# Side-chain replacements in a nanobody against a restriction enzyme domain

The target is a Type I restriction enzyme R protein N-terminal domain-containing protein from Bacillota; the sequence shown may be a single domain of it. Its binding site spans strands, a neighboring helix and nearby loops.

Target sequence: MSVLRNFEYYKEEIELALIQNAGVEIELYSIVASMIRESQNTSPLSIRDVSARRKSDISMKFYGQAGFPDFVVLAREKDSNAKLYGCIEVKMPTVSLDGNDEQLNGHIQSFKKVLYTNGIRWIFFENDIKNVLFDIELGDINKSQILWKSQKYWDDLLRCMDQIKWDL

Starting nanobody: EVQLLESGGGEVQPGGSLRLSCAASGFLFFAFPMSWYRQAPGKQREWVSHIERDGSTSYAESVKGRFTISRDNAKNTLYLQMSSLRAEDTAVYYCARLRPGRKPRGAVWGQGTLVTVKP

All structures and outcomes here are computed predictions, not laboratory measurements. Residues are numbered sequentially along each chain, without an antibody numbering scheme.

In the starting model, the nanobody's first binding loop, CDR1, lies against target strand residues Leu133 to Asp135 and helix residues Arg159, Cys160 and Gln163. CDR2 meets the helix at Lys152, Tyr153 and Asp156, while CDR3 reaches target Asp98, Val132, Asp135 and Glu137. Each variant is made from, and compared with, the baseline, meaning the best design so far.

## Variant 1: R53W

R53W in the binder's CDR2 is predicted to weaken binding greatly. Arg53 rests against target Tyr153 and forms a salt bridge with Asp156. Tryptophan is bulky and neutral, so poor fit or the missing charge may be responsible, but the variant cannot be placed reliably on the target. The starting design remains the baseline.

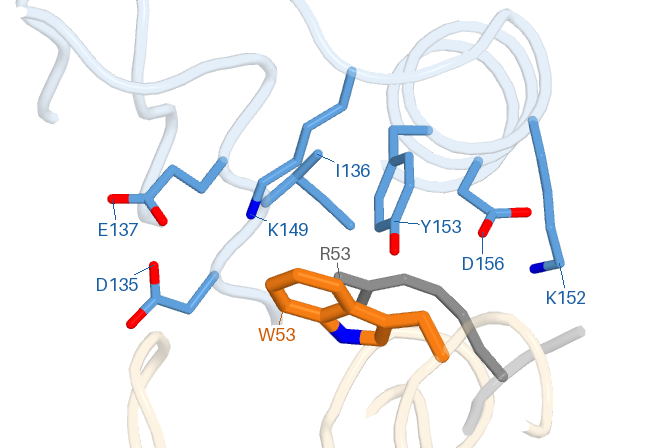
R53W, with the old side chain in gray, the new one in orange, and target residues including Tyr153 and Asp156 in blue. Here and below, any dashes link polar atoms that lie close in one sampled model; the discussion ignores those that don't recur across predictions.

## Variant 2: F30E

Under F30E, predicted affinity falls steeply. Phe30 in CDR1 lies against target Arg159 and Cys160. Glutamate could in principle pair with that arginine, yet no dependable complex emerges. This suggests that the helix needs nonpolar packing here more than an opposite charge, and Phe30 stays.

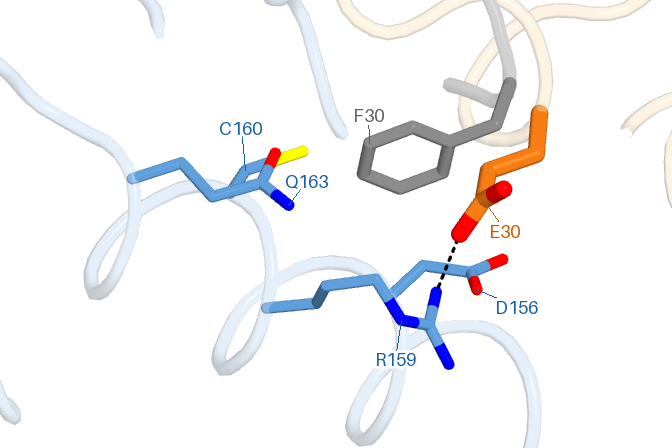
F30E beside target Arg159, Cys160 and Gln163.

## Variant 3: L28F and G101R

L28F with G101R gives a better predicted binder than the baseline. In CDR1, Phe28 preserves leucine's backbone hydrogen bond to target Leu133 and offers a larger side chain to Leu133, Phe134, Cys160 and Gln163. In CDR3, where glycine has no lasting contact, Arg101 forms salt bridges with target Glu137 and Asp140. Binder Arg99 also pairs with target Asp135. Either replacement could explain the gain, and both enter the baseline.

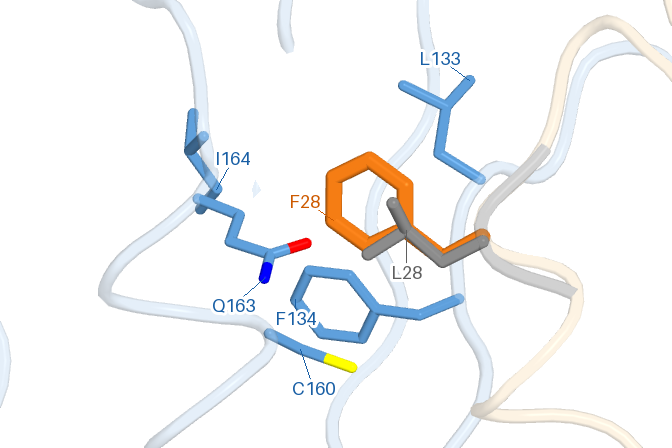
L28F among target Leu133, Phe134, Cys160 and Gln163.

## Variant 4: F32Y and R99Y

F32Y in CDR1 and R99Y in CDR3 together weaken modelled binding sharply. Tyr32 keeps contact with target Phe134 but leaves Leu133. Tyr99 exchanges a salt bridge with target Asp135 for hydrogen bonds to Asp135 and Arg121, while binder Pro100 loses its packing. The new bonds apparently do not repay these losses, and neither tyrosine is kept.

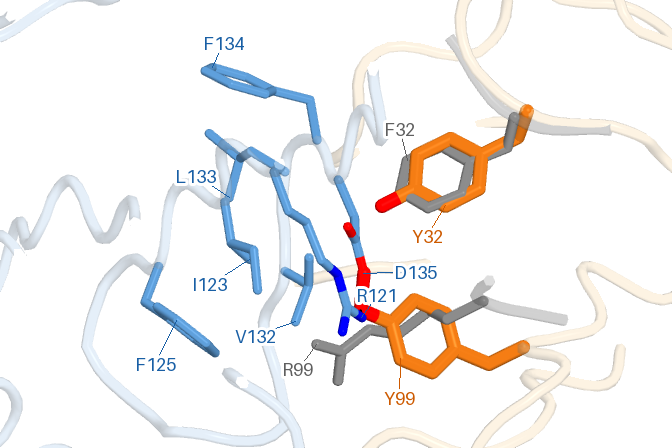
R99Y and F32Y near target Arg121, Leu133, Phe134 and Asp135.

## Variant 5: F28L and F30I

Under F28L and F30I, computed affinity drops far below the baseline, which stands. Binder Phe28 spans the target's strand and helix, and Phe30 covers the helix beside it. Smaller aliphatic side chains may fill this space less well, although the resulting model is too uncertain to show their contacts.

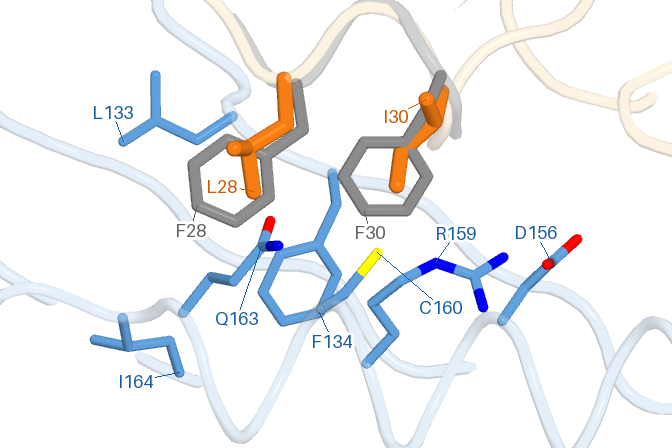
F28L and F30I with target Leu133, Phe134, Arg159 and Cys160.

## Variant 6: R102L

R102L yields a design expected to bind better than the baseline. Arg102 in CDR3 has no consistent partner, whereas Leu102 settles against target Asp98. An aspartate might seem to call for arginine, but the shorter, less flexible leucine probably sits more readily against this loop. Leu102 is carried forward.

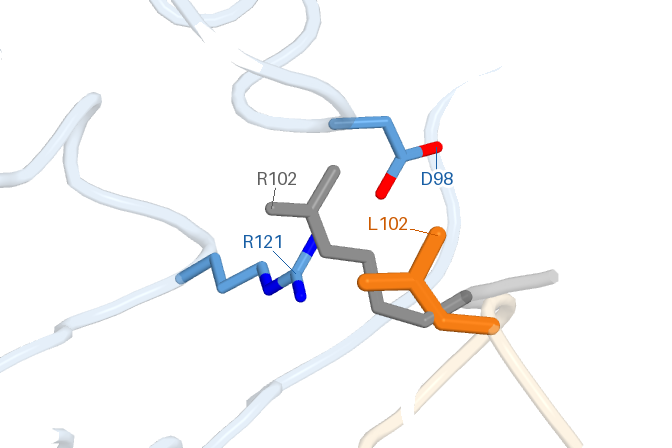
R102L beside target Asp98 and Arg121.

## Variant 7: R99K and P100R

R99K and P100R, both in CDR3, are predicted to weaken binding severely. Both new side chains pair with target Asp98, but both also lie near the positive target Arg121. The original residues' contacts with target Asp135 disappear, and binder Arg101 separates from target Glu137. New salt bridges seem to come at the expense of a better arrangement, so the baseline is unchanged.

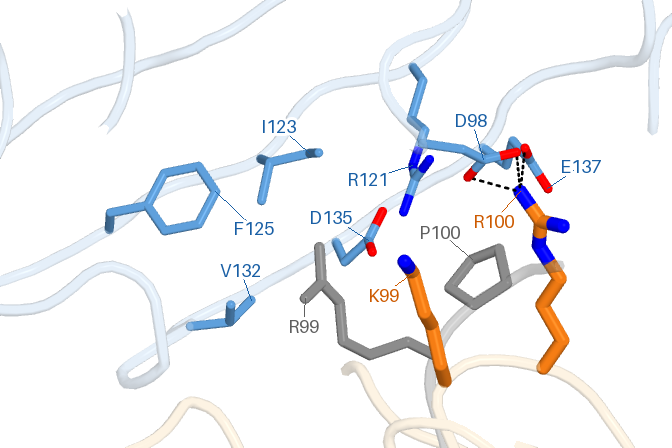
R99K and P100R near target Asp98, Arg121, Asp135 and Glu137.

## Variant 8: R53T and R97Y

Under R53T and R97Y, predicted affinity declines sharply. Thr53 in CDR2 only grazes the helix, without arginine's salt bridge to target Asp156. Tyr97 in CDR3 loses arginine's hydrogen bond to the backbone of target Val132. Either loss could matter, and both arginines are retained.

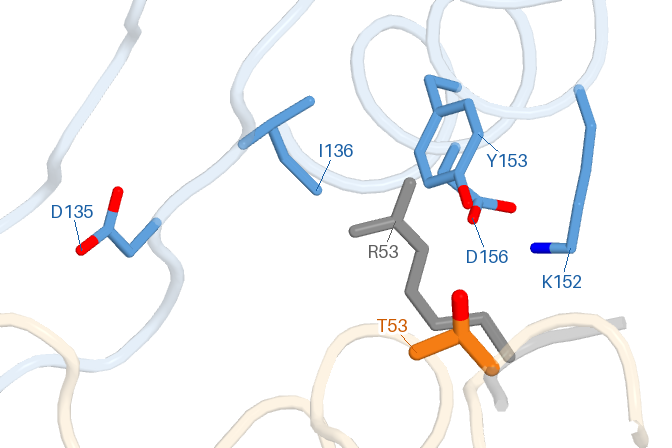
R53T facing target Lys152, Tyr153 and Asp156.

## Variant 9: F28I and R53K

F28I with R53K makes a poorer predicted binder than the baseline. Binder Ile28 keeps the backbone hydrogen bond but no longer packs against target Leu133 or Gln163. Binder Lys53 still meets target Tyr153 yet forms no salt bridge with Asp156, suggesting that charge alone cannot reproduce arginine's reach and geometry. Neither replacement is adopted.

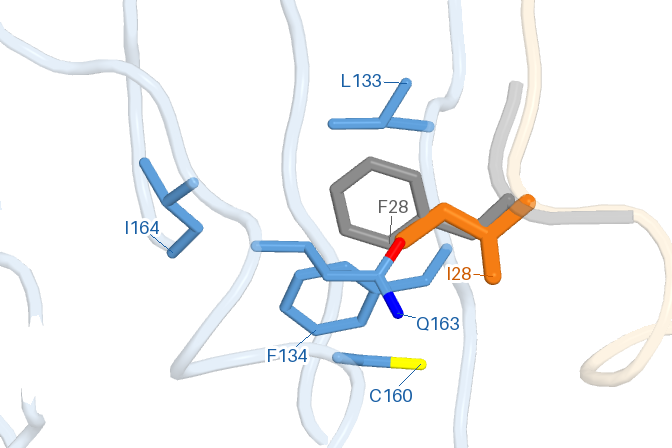
F28I among target Leu133, Phe134, Cys160 and Gln163.

## Variant 10: P100R

P100R alone in CDR3 greatly weakens computed binding. Pro100 lies against target Asp135 and Glu137, and its backbone accepts a hydrogen bond from target Arg121. Arg100 trades these contacts for a salt bridge with target Asp98 and brings positive charge near Arg121. Proline stays; its compact ring probably both fits the surface and shapes the loop.

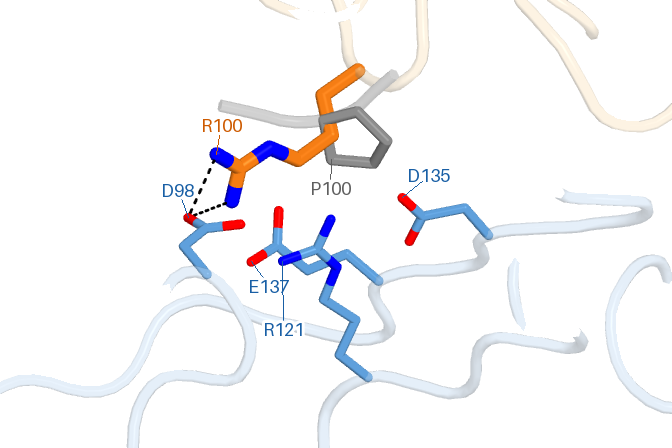
P100R with target Asp98, Arg121, Asp135 and Glu137.

## Variant 11: S58K and K103G

Under S58K and K103G, predicted affinity rises. Neither position 58 in CDR2 nor position 103 in CDR3 touches the target consistently, before or after replacement, so the contacts do not explain the gain. Both replacements join the baseline.

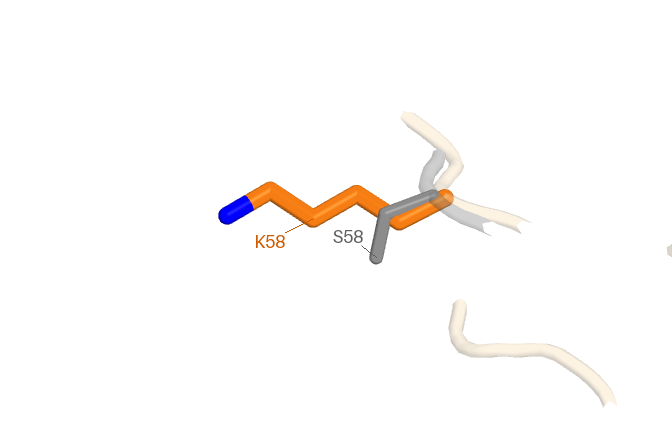
S58K, with no target residue close enough to be drawn.

## Variant 12: F28V and P100R

F28V with P100R is expected to bind far more poorly than the baseline. Binder Val28 holds the target strand but no longer reaches Cys160 or Gln163 on the helix. Binder Arg100 pairs with target Glu137 but approaches Lys149 and loses proline's contacts. Since P100R is costly by itself, valine's share is unclear. Both are set aside.

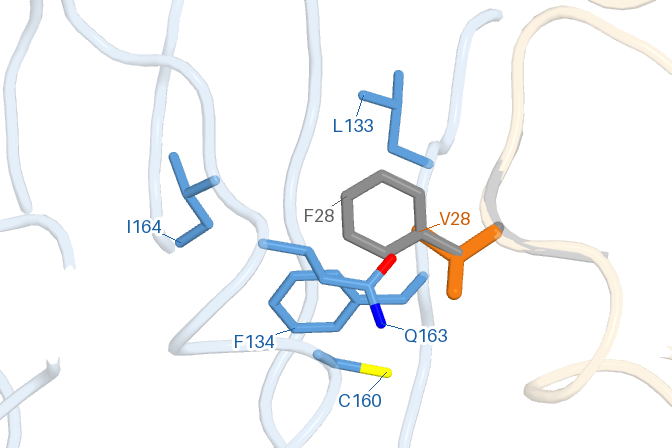
F28V near target Leu133, Phe134, Cys160 and Gln163.

## Variant 13: F30I and R101G

F30I in CDR1 and R101G in CDR3 are predicted to weaken binding by a wide margin. Ile30 keeps target Arg159 but loses Cys160 and Gln163, while Gly101 gives up the salt bridges to target Glu137 and Asp140. Binder Arg53 also loses its pairing with target Asp156. Packing and charge may both contribute, and the baseline holds.

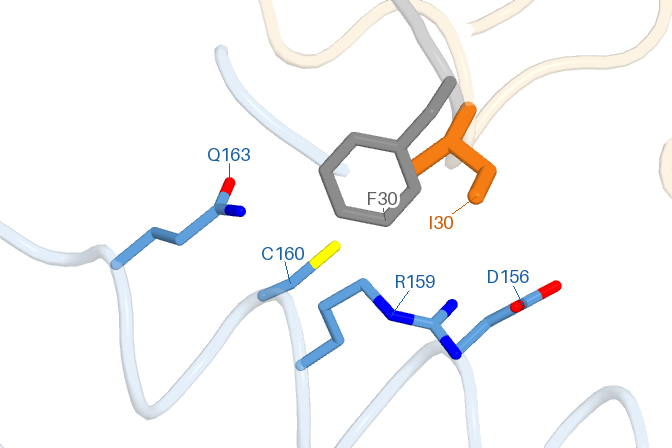
F30I beside target Arg159, Cys160 and Gln163.

## Variant 14: G26I and A31L

Under G26I and A31L in CDR1, modelled affinity falls steeply. Gly26 and Ala31 only brush the target. Ile26 finds no stable partner, whereas Leu31 presses against target Phe134, Ile136, Asp156 and Cys160. However, binder Phe28 loses its backbone hydrogen bond, and Phe30 and Phe32 lose some packing. The added bulk may displace the loop, and the small residues stay.

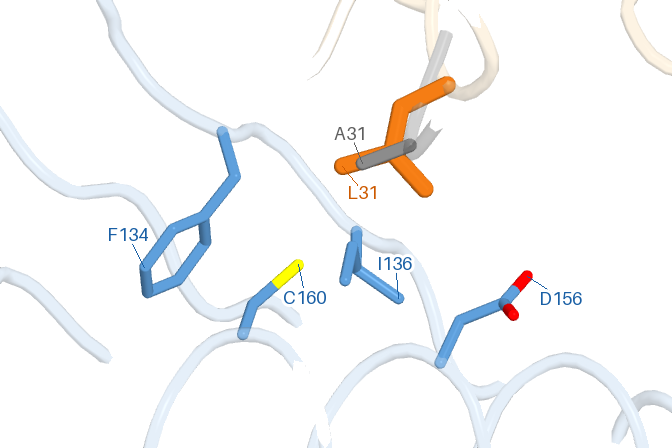
A31L among target Phe134, Ile136, Asp156 and Cys160.

## Variant 15: R101K and L102H

R101K with L102H gives a poorer predicted binder than the baseline. In CDR3, Lys101 preserves the salt bridges to target Glu137 and Asp140, while His102 hydrogen-bonds to target Asp98 in place of leucine's packing. The same partners remain engaged, so the contacts offer no clear cause. Neither replacement is kept.

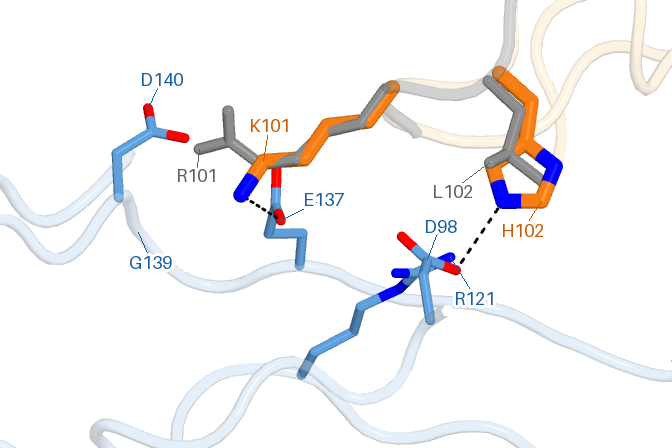
R101K and L102H near target Asp98, Glu137 and Asp140.

## Variant 16: F28L and F30I

F28L and F30I, now made in the current baseline's CDR1, again weaken predicted binding greatly. Leu28 retains its backbone hydrogen bond to target Leu133 but stops packing against it, and Ile30 loses target Cys160 and Gln163. This supports the inference that the aromatic pair covers the surface better. Both phenylalanines remain.

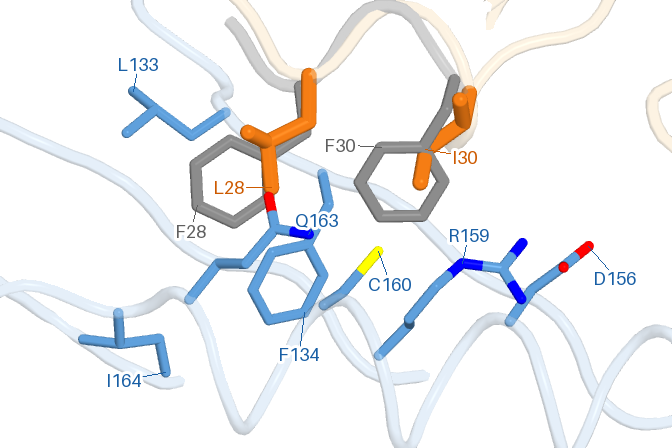
F28L and F30I with target Leu133, Arg159, Cys160 and Gln163.

## Variant 17: A31L and R101K

Under A31L and R101K, computed affinity drops sharply. Binder Lys101 keeps arginine's salt bridges and also touches target Asp98. Binder Leu31 again turns alanine's light contact into packing between strand and helix, and, as in variant 14, binder Arg53 ends up near the like-charged target Lys152. Crowding by leucine is plausible, though never tested alone. The baseline is retained.

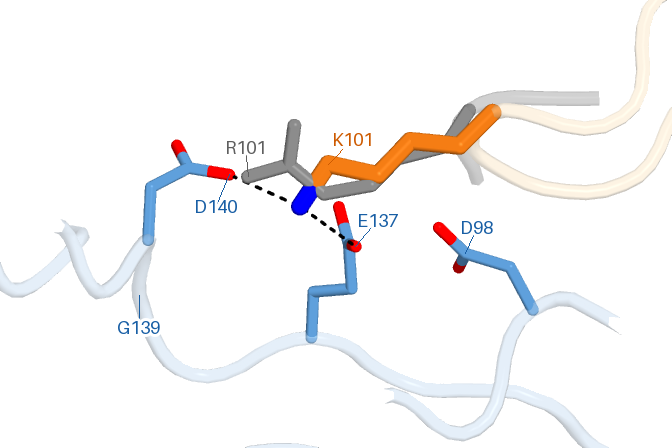
R101K beside target Asp98, Glu137 and Asp140.

## The final design: L28F, S58K, G101R, R102L and K103G

Variant 11 ranks highest in the series and is predicted to bind far better than the starting nanobody, with a confidently modelled interface.

Final sequence: EVQLLESGGGEVQPGGSLRLSCAASGFFFFAFPMSWYRQAPGKQREWVSHIERDGSTKYAESVKGRFTISRDNAKNTLYLQMSSLRAEDTAVYYCARLRPRLGPRGAVWGQGTLVTVKP

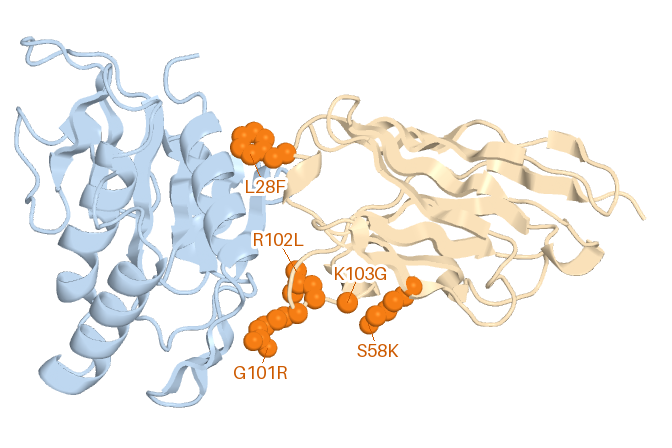
The final complex, with the target in pale blue, the binder in pale orange, and side chains that differ from the start as orange spheres.

## What the target wants from a binder

The predictions favor an aromatic CDR1. Binder Phe28 hydrogen-bonds through its backbone to target Leu133 and reaches across to the helix, Phe30 covers target Arg159, Cys160 and Gln163, and binder Phe27 and Phe32 lie along the strand. In CDR2, they favor Arg53, which combines packing against target Tyr153 with a salt bridge to Asp156.

In CDR3, the favored arrangement places Arg97 at the backbone of target Val132, Arg99 at target Asp135, and Arg101 at target Glu137 and Asp140. Nonpolar residues complete the loop, with binder Pro100 against the strand and Leu102 against target Asp98.

The predictions disfavor smaller side chains at binder positions 28 and 30, added bulk at 26 and 31, and replacement of the contacting arginines, even by lysine. They also disfavor arginine at 100 and 102, despite the acidic residues nearby. The evidence is most direct at positions 30, 53, 100 and 102, each changed alone; the other preferences rest on paired replacements or modelled contacts. Throughout, a new contact tends not to help when it displaces existing ones.